# Side-chain swaps in a minibinder against RNA 2',3'-cyclic phosphodiesterase

The target was RNA 2',3'-cyclic phosphodiesterase from Candidatus Azambacteria, possibly a single domain of it.

Target sequence: MYMTKRLFVSIALPIEWQDVLMNYCEQFPLKDVRWTSKENIHITACFLGDAEEERTGEIKEKLKELCVRTAPFSLAFEKISFAPPGMQARMVWAVFEESNAYRRLVEEMQKELQSFLAVEPHKEIIPHATLARFKNPALAQEIDITKTQCALSAFDVRSVELMESRLDPAGVRYEKLETFPLSAYA

Starting minibinder: MERLFREILNSMEKYLAALKKKLGDKFDEKAAEEFAKRYAESKVKSFKQAIKKLEKLAKEIFKDEEQLEHIENFIFDLESVEYDYYFNYGRNQ

Folding the sequences together gives this model.
Amino acid sequence: MYMTKRLFVSIALPIEWQDVLMNYCEQFPLKDVRWTSKENIHITACFLGDAEEERTGEIKEKLKELCVRTAPFSLAFEKISFAPPGMQARMVWAVFEESNAYRRLVEEMQKELQSFLAVEPHKEIIPHATLARFKNPALAQEIDITKTQCALSAFDVRSVELMESRLDPAGVRYEKLETFPLSAYA
Amino acid sequence: MERLFREILNSMEKYLAALKKKLGDKFDEKAAEEFAKRYAESKVKSFKQAIKKLEKLAKEIFKDEEQLEHIENFIFDLESVEYDYYFNYGRNQ
């Protein structure tokens, strides 16, 4: 048996967006949900799953190489919605507008890290941050979470982060292992 | 499937260690060891079956209400996070 870390690659949101997103959701009677803590709100660019500790350096090297050739880009907020789309709802998402730059980054990351991926990547690449999780899909049928507007605009993605995920009695814990600046010049 | 089964075991092992630290003398170590062992010996074939098995084992094994509640929260978070990453969004449909 070998030591592993449950890894994913993250894009952080502006700190001030955390309160705006949570305050928006608070106006709705969302029962029996597990809220993402404010400091944990993020966009997952790539989920790797368990990786051997000895191979974490390889992951970091590949991310560094990718990020030095990737220019910073903008992501525009679109809406708050129940998720996943087209299926029984289990989550509340902050959804961002489609971005060719985001899609290319995710696709290149999946390609470079292919040997570490636990599952086949999903074909649709929707930029989103998960705000809440729940078991009862009736919640999405009883509440129109789009009834009012969440006034957010856009932000610059200037780095990605390699994160460790852990389920803990105090809640889901994330630990930042390394930050990788997007440093190509456009 | 075999990788997902191992990842559940790894998450469970880490969770139980953290719970032991949190609960100290109140932690029922024999129940936790039995829970992990019986899950590890199971032959579940899917994520859905794994969750159902864990839920059944938790109610059979844990007598203390506080510890059972923590284990049920672990199973809820496991199911919710795995759907977000493995079954609903990290997988080809």
């Amino acid at each position: 048996m070998y030591m592993t870390k449950r890894l994913f690659v993250s894009i952080a949101l502006p700190i001030e967006w955390q309160d705006v997103l949570m305050n928006y959701c608070e106006q709705f009677p969302l029962k029996d949900v597990r809220w993402t803590s404010k400091e944990n709100i993020h966009i997952t660019a790539c989920f790797l799953g368990d990786a051997e500790e000895e191979r974490t350096g390889e992951i970091k090297e590949k991310l560094k190489e990718l990020c030095v050739r990737t220019a910073p880009f903008s992501l525009a907020f679109e809406k708050i919605s129940f998720a996943p789309p087209g299926m029984q709802a289990r989550m509340v998402w902050a959804v961002f507008e489609e971005s060719n730059a985001y899609r290319r980054l995710v696709e290149e990351m999946q390609k470079e890290l292919q040997s570490f991926l636990a599952v086949e990547p999903h074909k649709e690449i929707i930029p989103h941050a998960t705000l809440a999780r729940f078991k009862n899909p009736a919640l999405a049928q009883e509440i129109d979470i789009t009834k009012t507007q969440c006034a957010l605009s856009a932000f610059d993605v200037r780095s990605v982060e390699l994160m460790e995920s852990r389920l803990d009695p105090a809640g889901v814990r994330y630990e930042k292992l390394e930050t990788f600046p997007l440093s190509a010049y456009a | 499937m075999e990788r997902l089964f191992r990842e559940i075991l790894n998450s469970m092992e880490k969770y139980l260690a953290a719970l032991k630290k949190k609960l100290g003398d109140k932690f029922d170590e024999k129940a936790a060891e039995e829970f992990a062992k019986r899950y590890a010996e199971s032959k579940v074939k899917s994520f859905k079956q794994a969750i159902k098995k864990l839920e059944k084992l938790a109610k059979e094994i844990f007598k203390d209400e506080e510890q059972l509640e923590h284990i049920e929260n672990f199973i809820f978070d496991l199911e919710s996070v795995e759907y977000d990453y493995y079954f609903n969004y990290g997988r080809n449909q």

All structures and changes in binding described here were predicted by computer, and none was measured in the lab.

## Round 1: Phe76Tyr + Leu78Ile + Asn88Phe

This variant ranked lower than the starting design. In the binder's fourth helix, Phe76 had lain against target Arg34, Arg133, Phe134 and Lys135. Tyrosine kept only Arg34 and Lys135, so its added hydroxyl may have suited the site poorly. Ile78 preserved the contact with target Leu167, and Phe88, in the binder's tail, settled against target Pro84 and Met91.

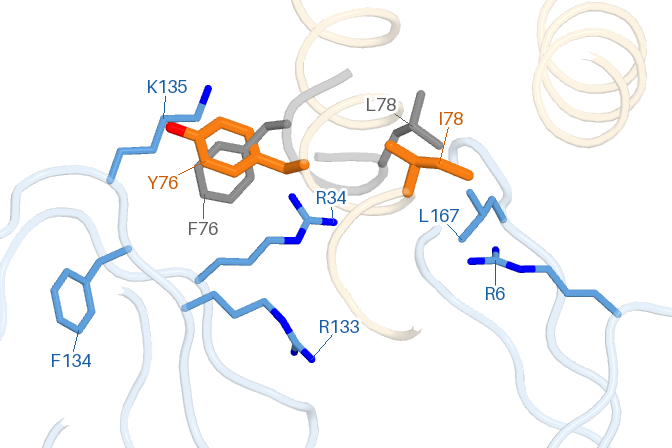
Phe76Tyr and Leu78Ile near target Arg34, Arg133, Phe134, Lys135 and Leu167, with old side chains gray, new ones orange and target residues blue. Throughout, dashed lines are the polar contacts of just the one model drawn; the text goes by what most predictions agree on, which may be fewer bonds.

## Round 2: Arg3Lys + Phe74Tyr + Tyr86His

These swaps were expected to hurt. Arg3, in the binder's first helix, had hydrogen-bonded to the backbone of target Leu48, Asp50, Phe116 and Leu117. Lysine kept the charge but none of those bonds, perhaps because it lacks arginine's broad array of donors. His86 gave up most of the tyrosine's contact with target Phe47, Ala118 and Val119, while Tyr74 still met target Leu167.

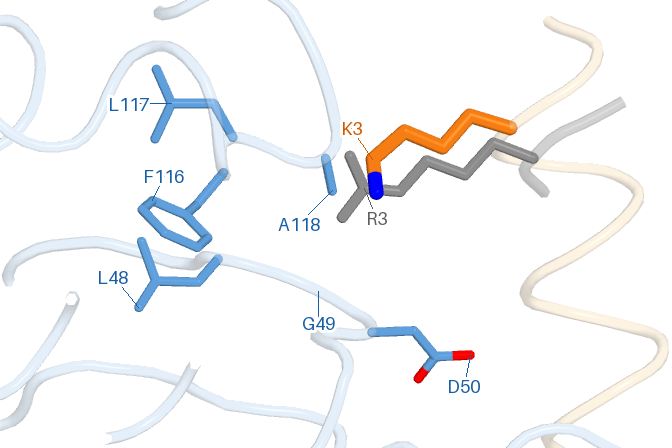
Arg3Lys beside target Leu48, Asp50, Phe116, Leu117 and Ala118.

## Round 3: Ser11Glu + Ser80Asn + Glu82Leu

The variant came out ahead in the prediction and became the best design so far. Binder Ser11 had only grazed target Arg6, whereas the longer, acidic Glu11 lay against it and formed a salt bridge. Leu82 gave up its predecessor's bridge to the same arginine, so the pairing in effect moved from the fourth helix to the first. Asn80 stayed against target Arg133, as serine had.

The relocated bridge may have been better placed, although no swap was tested alone and binder Arg3, Asn10 and Lys14 each lost a hydrogen bond. All three swaps were carried forward.

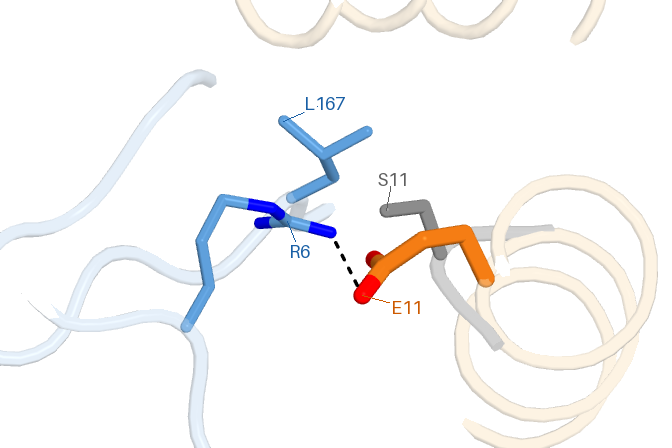
Ser11Glu with target Arg6 and Leu167.

## Round 4: Arg3Tyr + Glu11Trp + Tyr83Trp + Asn88Phe

This set was inferior by the score to the round 3 design. Trp11 spread across target Arg6 and Ser165 through Leu167 but could not keep the salt bridge, and Tyr3 lost the hydrogen bond to the backbone of target Asp50. Trp83 added contact with target Met87, and Phe88 with target Pro84 and Trp93. The extra aromatic surface apparently did not make up for the lost polar pairings.

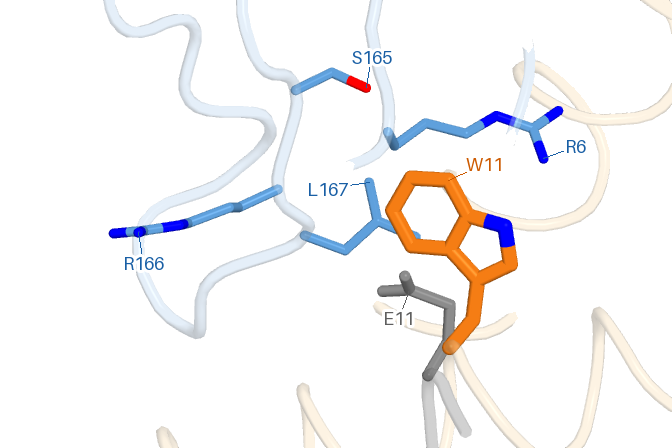
Glu11Trp beside target Arg6, Ser165, Arg166 and Leu167.

## Round 5: Glu11Asp + Lys22Arg + Asp77Gly + Asn80His

The design ranked lower than the best design so far. Gly77 removed a salt bridge to target Arg34 and contact with Val172, and glycine also tends to destabilize helices. The shorter Asp11 still paired with target Arg6 but no longer lay along it, and Arg22 only brushed target Pro169. His80 gained a hydrogen bond to target Tyr174, though the binder's pose also shifted, making individual effects hard to separate.

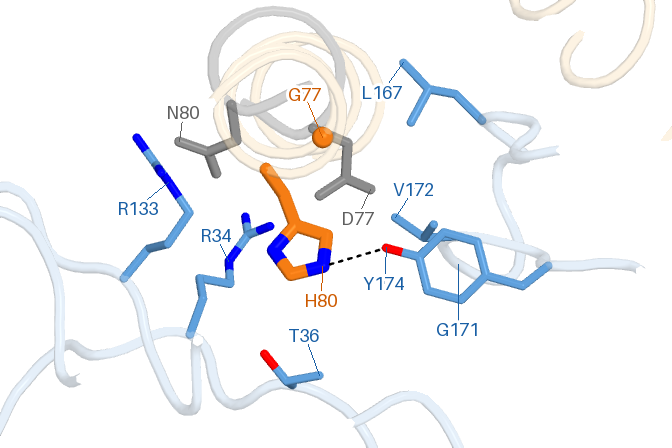
Asn80His and Asp77Gly among target Arg34, Arg133, Val172 and Tyr174.

## Round 6: Glu7Gln + Asp77Leu + Tyr83His + Tyr85Leu

These swaps came out far behind in the prediction. Tyr85, late in the fourth helix, had contacted target Arg6, Leu7, Phe47, Leu48 and Gly49 and hydrogen-bonded to the Leu7 backbone. The smaller leucine reached only Phe47. Leu77 lost the bridge to target Arg34, and the pose moved. These losses probably outweighed any benefit from Gln7 removing a like charge beside target Asp50, or from His83 hydrogen-bonding to target Arg90.

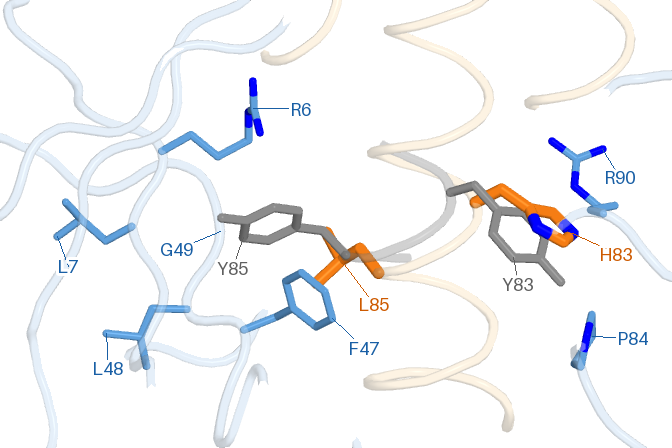
Tyr85Leu and Tyr83His near target Arg6, Leu7, Phe47, Leu48, Gly49 and Arg90.

## Round 7: Leu78Ser + Leu82Thr + Tyr89Phe + Gln93Ser

The changes were expected to hurt binding. Small, polar Ser78 largely lost the hydrophobic contact with target Leu167, a plausible cost, while Thr82 gained a hydrogen bond to target Arg6. In a shifted pose, the tail residue Phe89 lay along target Thr44 through Phe47, where tyrosine had made only glancing contacts elsewhere. Binder position 93 held no steady contact before or after.

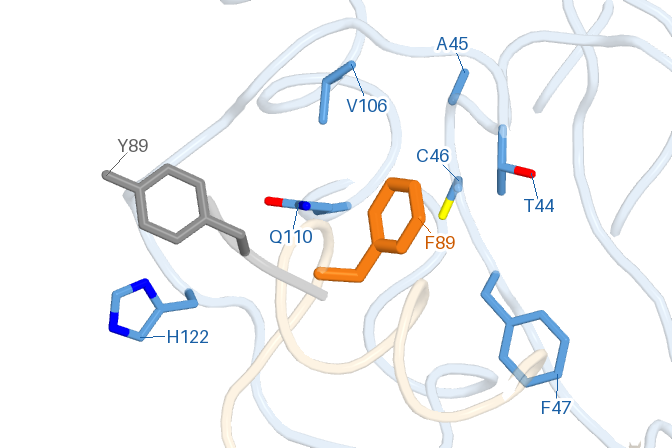
Tyr89Phe near target Thr44, Ala45, Cys46 and Phe47, with the old binder laid onto the new pose.

## Round 8: Glu55Arg + Asp77Asn + Tyr83Asn + Asp84Asn

This variant ranked far lower than the best design so far. Three salt bridges to the target disappeared together: Glu55 in the third helix to Lys135, Asp77 to Arg34, and Asp84 to Arg133. Asparagine is about the size of aspartate, and Asn77 still met target Val172, which suggested that charge mattered on this basic surface. Asn83 also lost the tyrosine's contact with target Arg90.

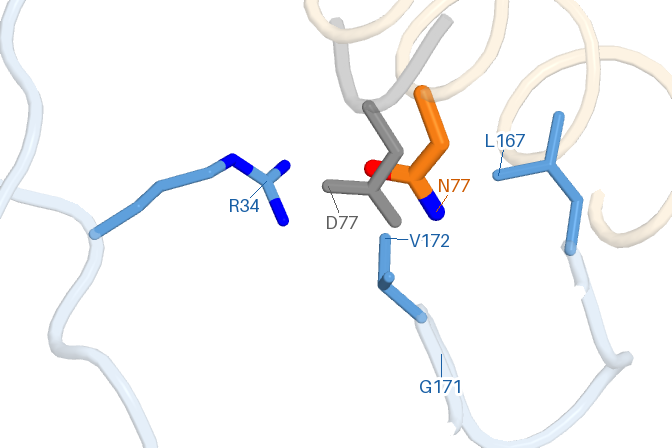
Asp77Asn with target Arg34, Leu167 and Val172.

## Round 9: Arg3Trp + Glu7Val + Tyr86Ile + Asn92Lys

The prediction put this combination behind. Trp3 rested on target Ala118 and Val119 but, like lysine and tyrosine before it, made no hydrogen bond to the backbone of target Asp50. Val7 scarcely reached that aspartate, and Ile86 lost contact with target Ala118. In the tail, Lys92 only skimmed target Glu120 and Lys123, seemingly too little to compensate.

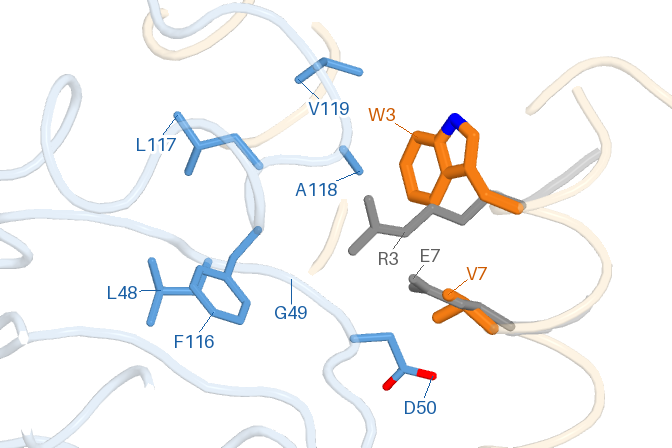
Arg3Trp and Glu7Val near target Asp50, Ala118 and Val119.

## Round 10: Ala18Val + Asn73Leu + Asn80Met + Gln93Leu

By the score, this design was greatly inferior. Leu73 could not make the asparagine's hydrogen bond to target Arg34. Met80 extended along target Arg133, Phe134 and Lys135, while binder Phe76 lost contact with Arg133 and the pose shifted, so the methionine may have competed for space. Val18 still met target Pro169, and Leu93 found no steady partner. The contacts did not clearly explain so large a drop.

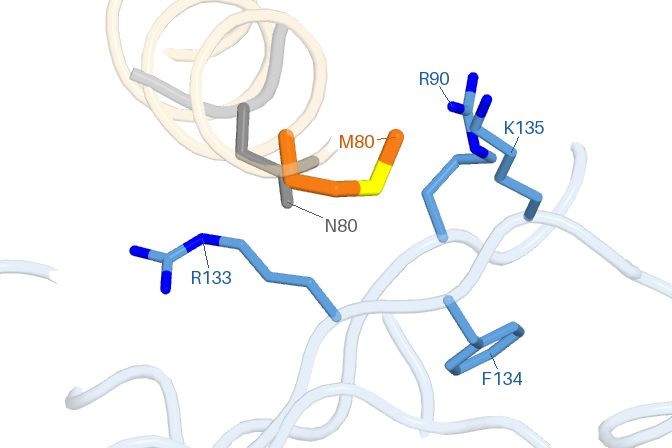
Asn80Met beside target Arg90, Arg133, Phe134 and Lys135.

## Round 11: Glu11Asp + Glu55Trp + Asp77His + Asp84Phe

These swaps were expected to hurt a great deal. Trp55, His77 and Phe84 touched target Lys135, Val172 and Met91, respectively, but the three salt bridges lost in round 8 were missing again. Asp11 kept its bridge to target Arg6. The repeated outcome suggested that ring contacts were a poor substitute for these acids, although it did not show which acid mattered most.

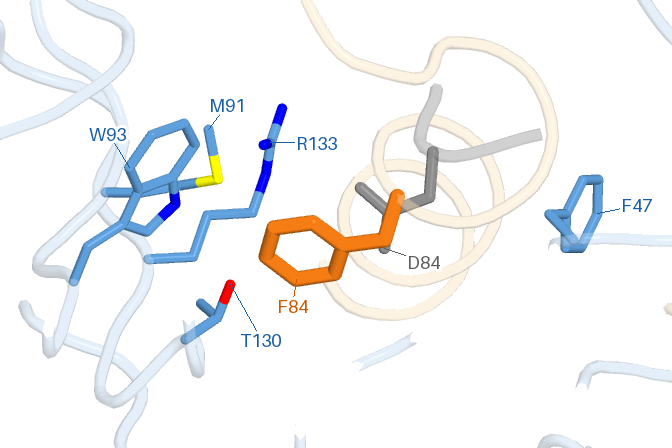
Asp84Phe among target Phe47, Met91, Trp93 and Arg133.

## Round 12: Lys22Tyr + Glu79Asp + Val81Glu + Gln93Tyr

This variant ranked higher than the round 3 design and became the best design so far. Val81, in the fourth helix, had simply rested against target Arg6. Glu81 kept that contact and added a salt bridge to it, along with hydrogen bonds to target Ser165 and Tyr174. A carboxylate with three partners was the likeliest source of the gain, though it was not tested alone.

Asp79 retained the bridge to target Arg90, which binder Asn80 now also hydrogen-bonded. Tyr22 stayed on target Pro169, and Tyr93 lightly brushed target Met87. All four swaps were carried forward.

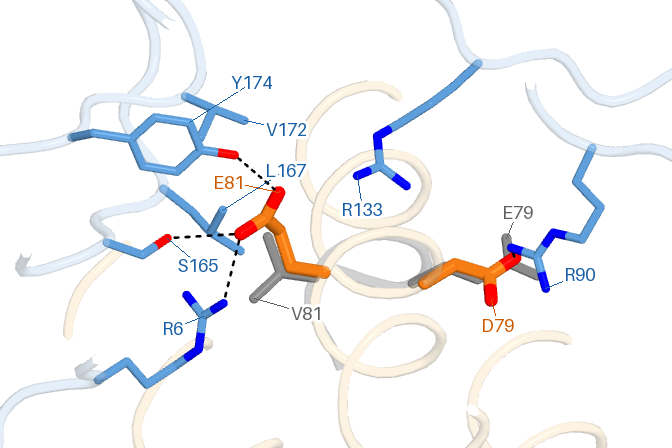
Val81Glu and Glu79Asp with target Arg6, Arg90, Ser165 and Tyr174.

## Round 13: Asn80Glu + Tyr86Phe + Gly90Val

The design came out far behind the round 12 design in the prediction, even though Glu80 formed salt bridges to target Arg90 and Arg133. Binder Phe76 lost contact with target Arg133 and Phe134, and binder Glu81 lost its hydrogen bond to target Ser165, so the new acid may have disturbed its neighbors. Phe86 no longer held target Ala118. Val90 only grazed target His122 and may have restricted the tail's flexibility.

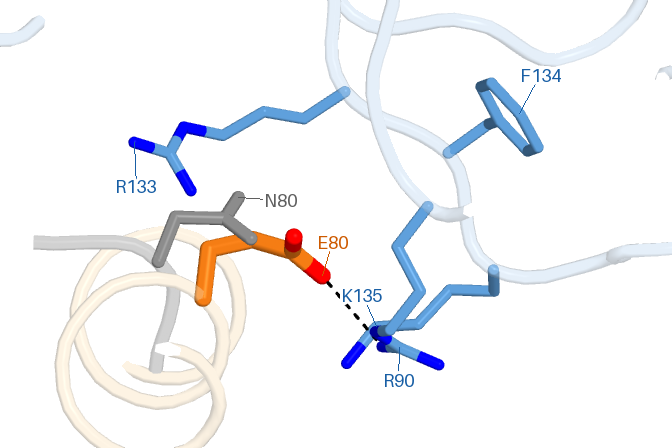
Asn80Glu beside target Arg90, Arg133 and Phe134.

## Round 14: Ala18His + Leu19Tyr + Asn88Phe

This set ranked much lower than the best design so far. In the first helix, the small Ala18 had fitted against target Pro169, whereas histidine only skimmed that loop. Tyr19 kept its contact with the proline. Phe88 moved from target His122 to Pro84, Trp93 and His128, while binder Tyr89 lost Trp93, suggesting that the two rings competed. These changes only partly accounted for the size of the drop.

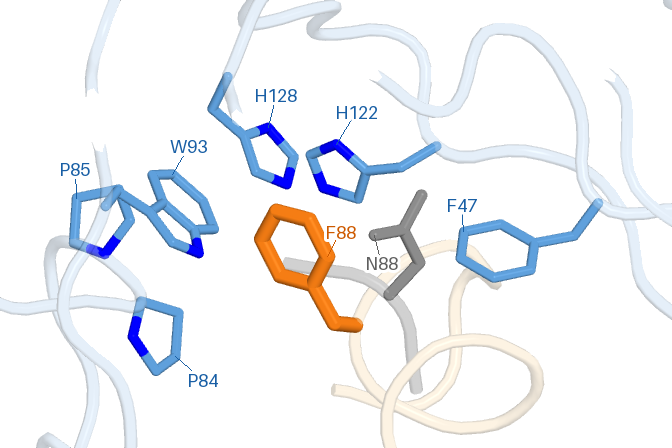
Asn88Phe among target Pro84, Trp93, His122 and His128.

## Round 15: Tyr22Lys + Asn80Asp + Glu81Ala + Tyr89Glu

The result was inferior by the score. Ala81 lost the polar network with target Arg6, Ser165 and Tyr174. Glu89 had no steady contact, whereas tyrosine had nestled against target Trp93, His122 and His128 and hydrogen-bonded to the Ile126 backbone. Either loss could have contributed. Asp80 bridged to target Arg90, but binder Phe76 again lost target Arg133 and Phe134. Lys22 still met target Pro169.

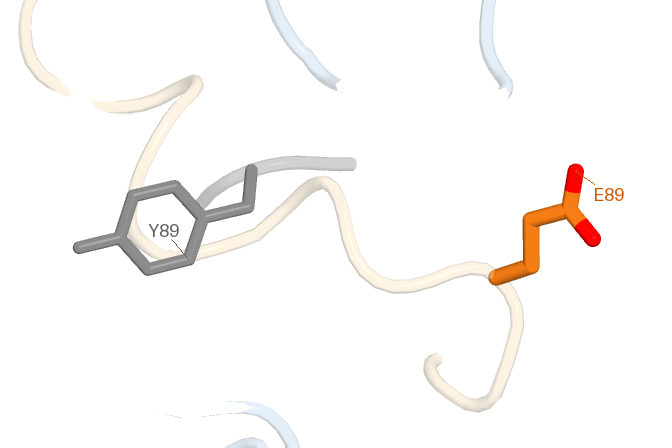
Tyr89Glu, with the old binder laid onto the new pose and no target residue close enough to draw.

## What the predictions favored

The round 12 design was the best overall, ranking higher than the start with a confidently predicted interface. It carried Ser11Glu + Lys22Tyr + Glu79Asp + Ser80Asn + Val81Glu + Glu82Leu + Gln93Tyr.

Final sequence: MERLFREILNEMEKYLAALKKYLGDKFDEKAAEEFAKRYAESKVKSFKQAIKKLEKLAKEIFKDEEQLEHIENFIFDLDNELYDYYFNYGRNY

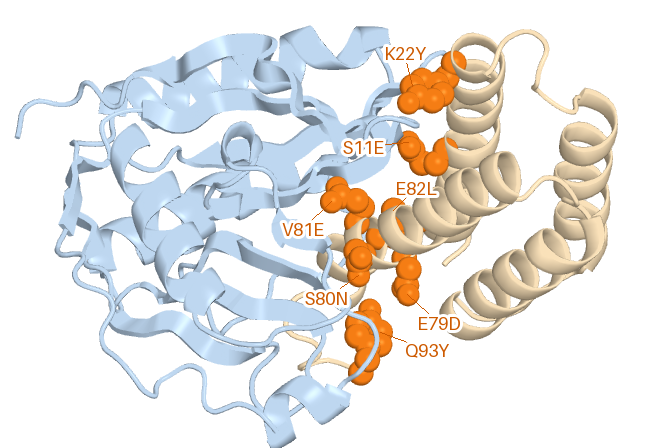
The whole final complex, with the target pale blue, the binder pale orange and side chains that differ from the start as orange spheres.

Because swaps always came in groups, the preference at each position was an inference. Above all, the predictions favored well-placed binder acids facing the target's basic residues: Glu11 and Glu81 at Arg6, Glu55 at Lys135, Asp77 at Arg34, an acid at position 79 for Arg90, and Asp84 at Arg133. They also favored hydrogen bonding from binder Arg3 to the target backbone around Asp50, and from binder Asn73 to target Arg34.

The favored nonpolar contacts placed binder Phe76 by target Phe134, a hydrophobic residue at binder position 78 on target Leu167, and the small binder Ala18 against target Pro169. Binder tyrosines at 83, 85, 86 and 89 covered the target around Arg90, Phe47, Ala118 and Trp93, respectively.

The predictions argued against neutralizing the bridging acids, replacing binder Arg3 or shrinking binder Tyr85. Added contact was no guarantee either: every variant with phenylalanine at binder position 88 ranked lower, as did every variant that exchanged binder Asn80 for a bulkier or acidic side chain.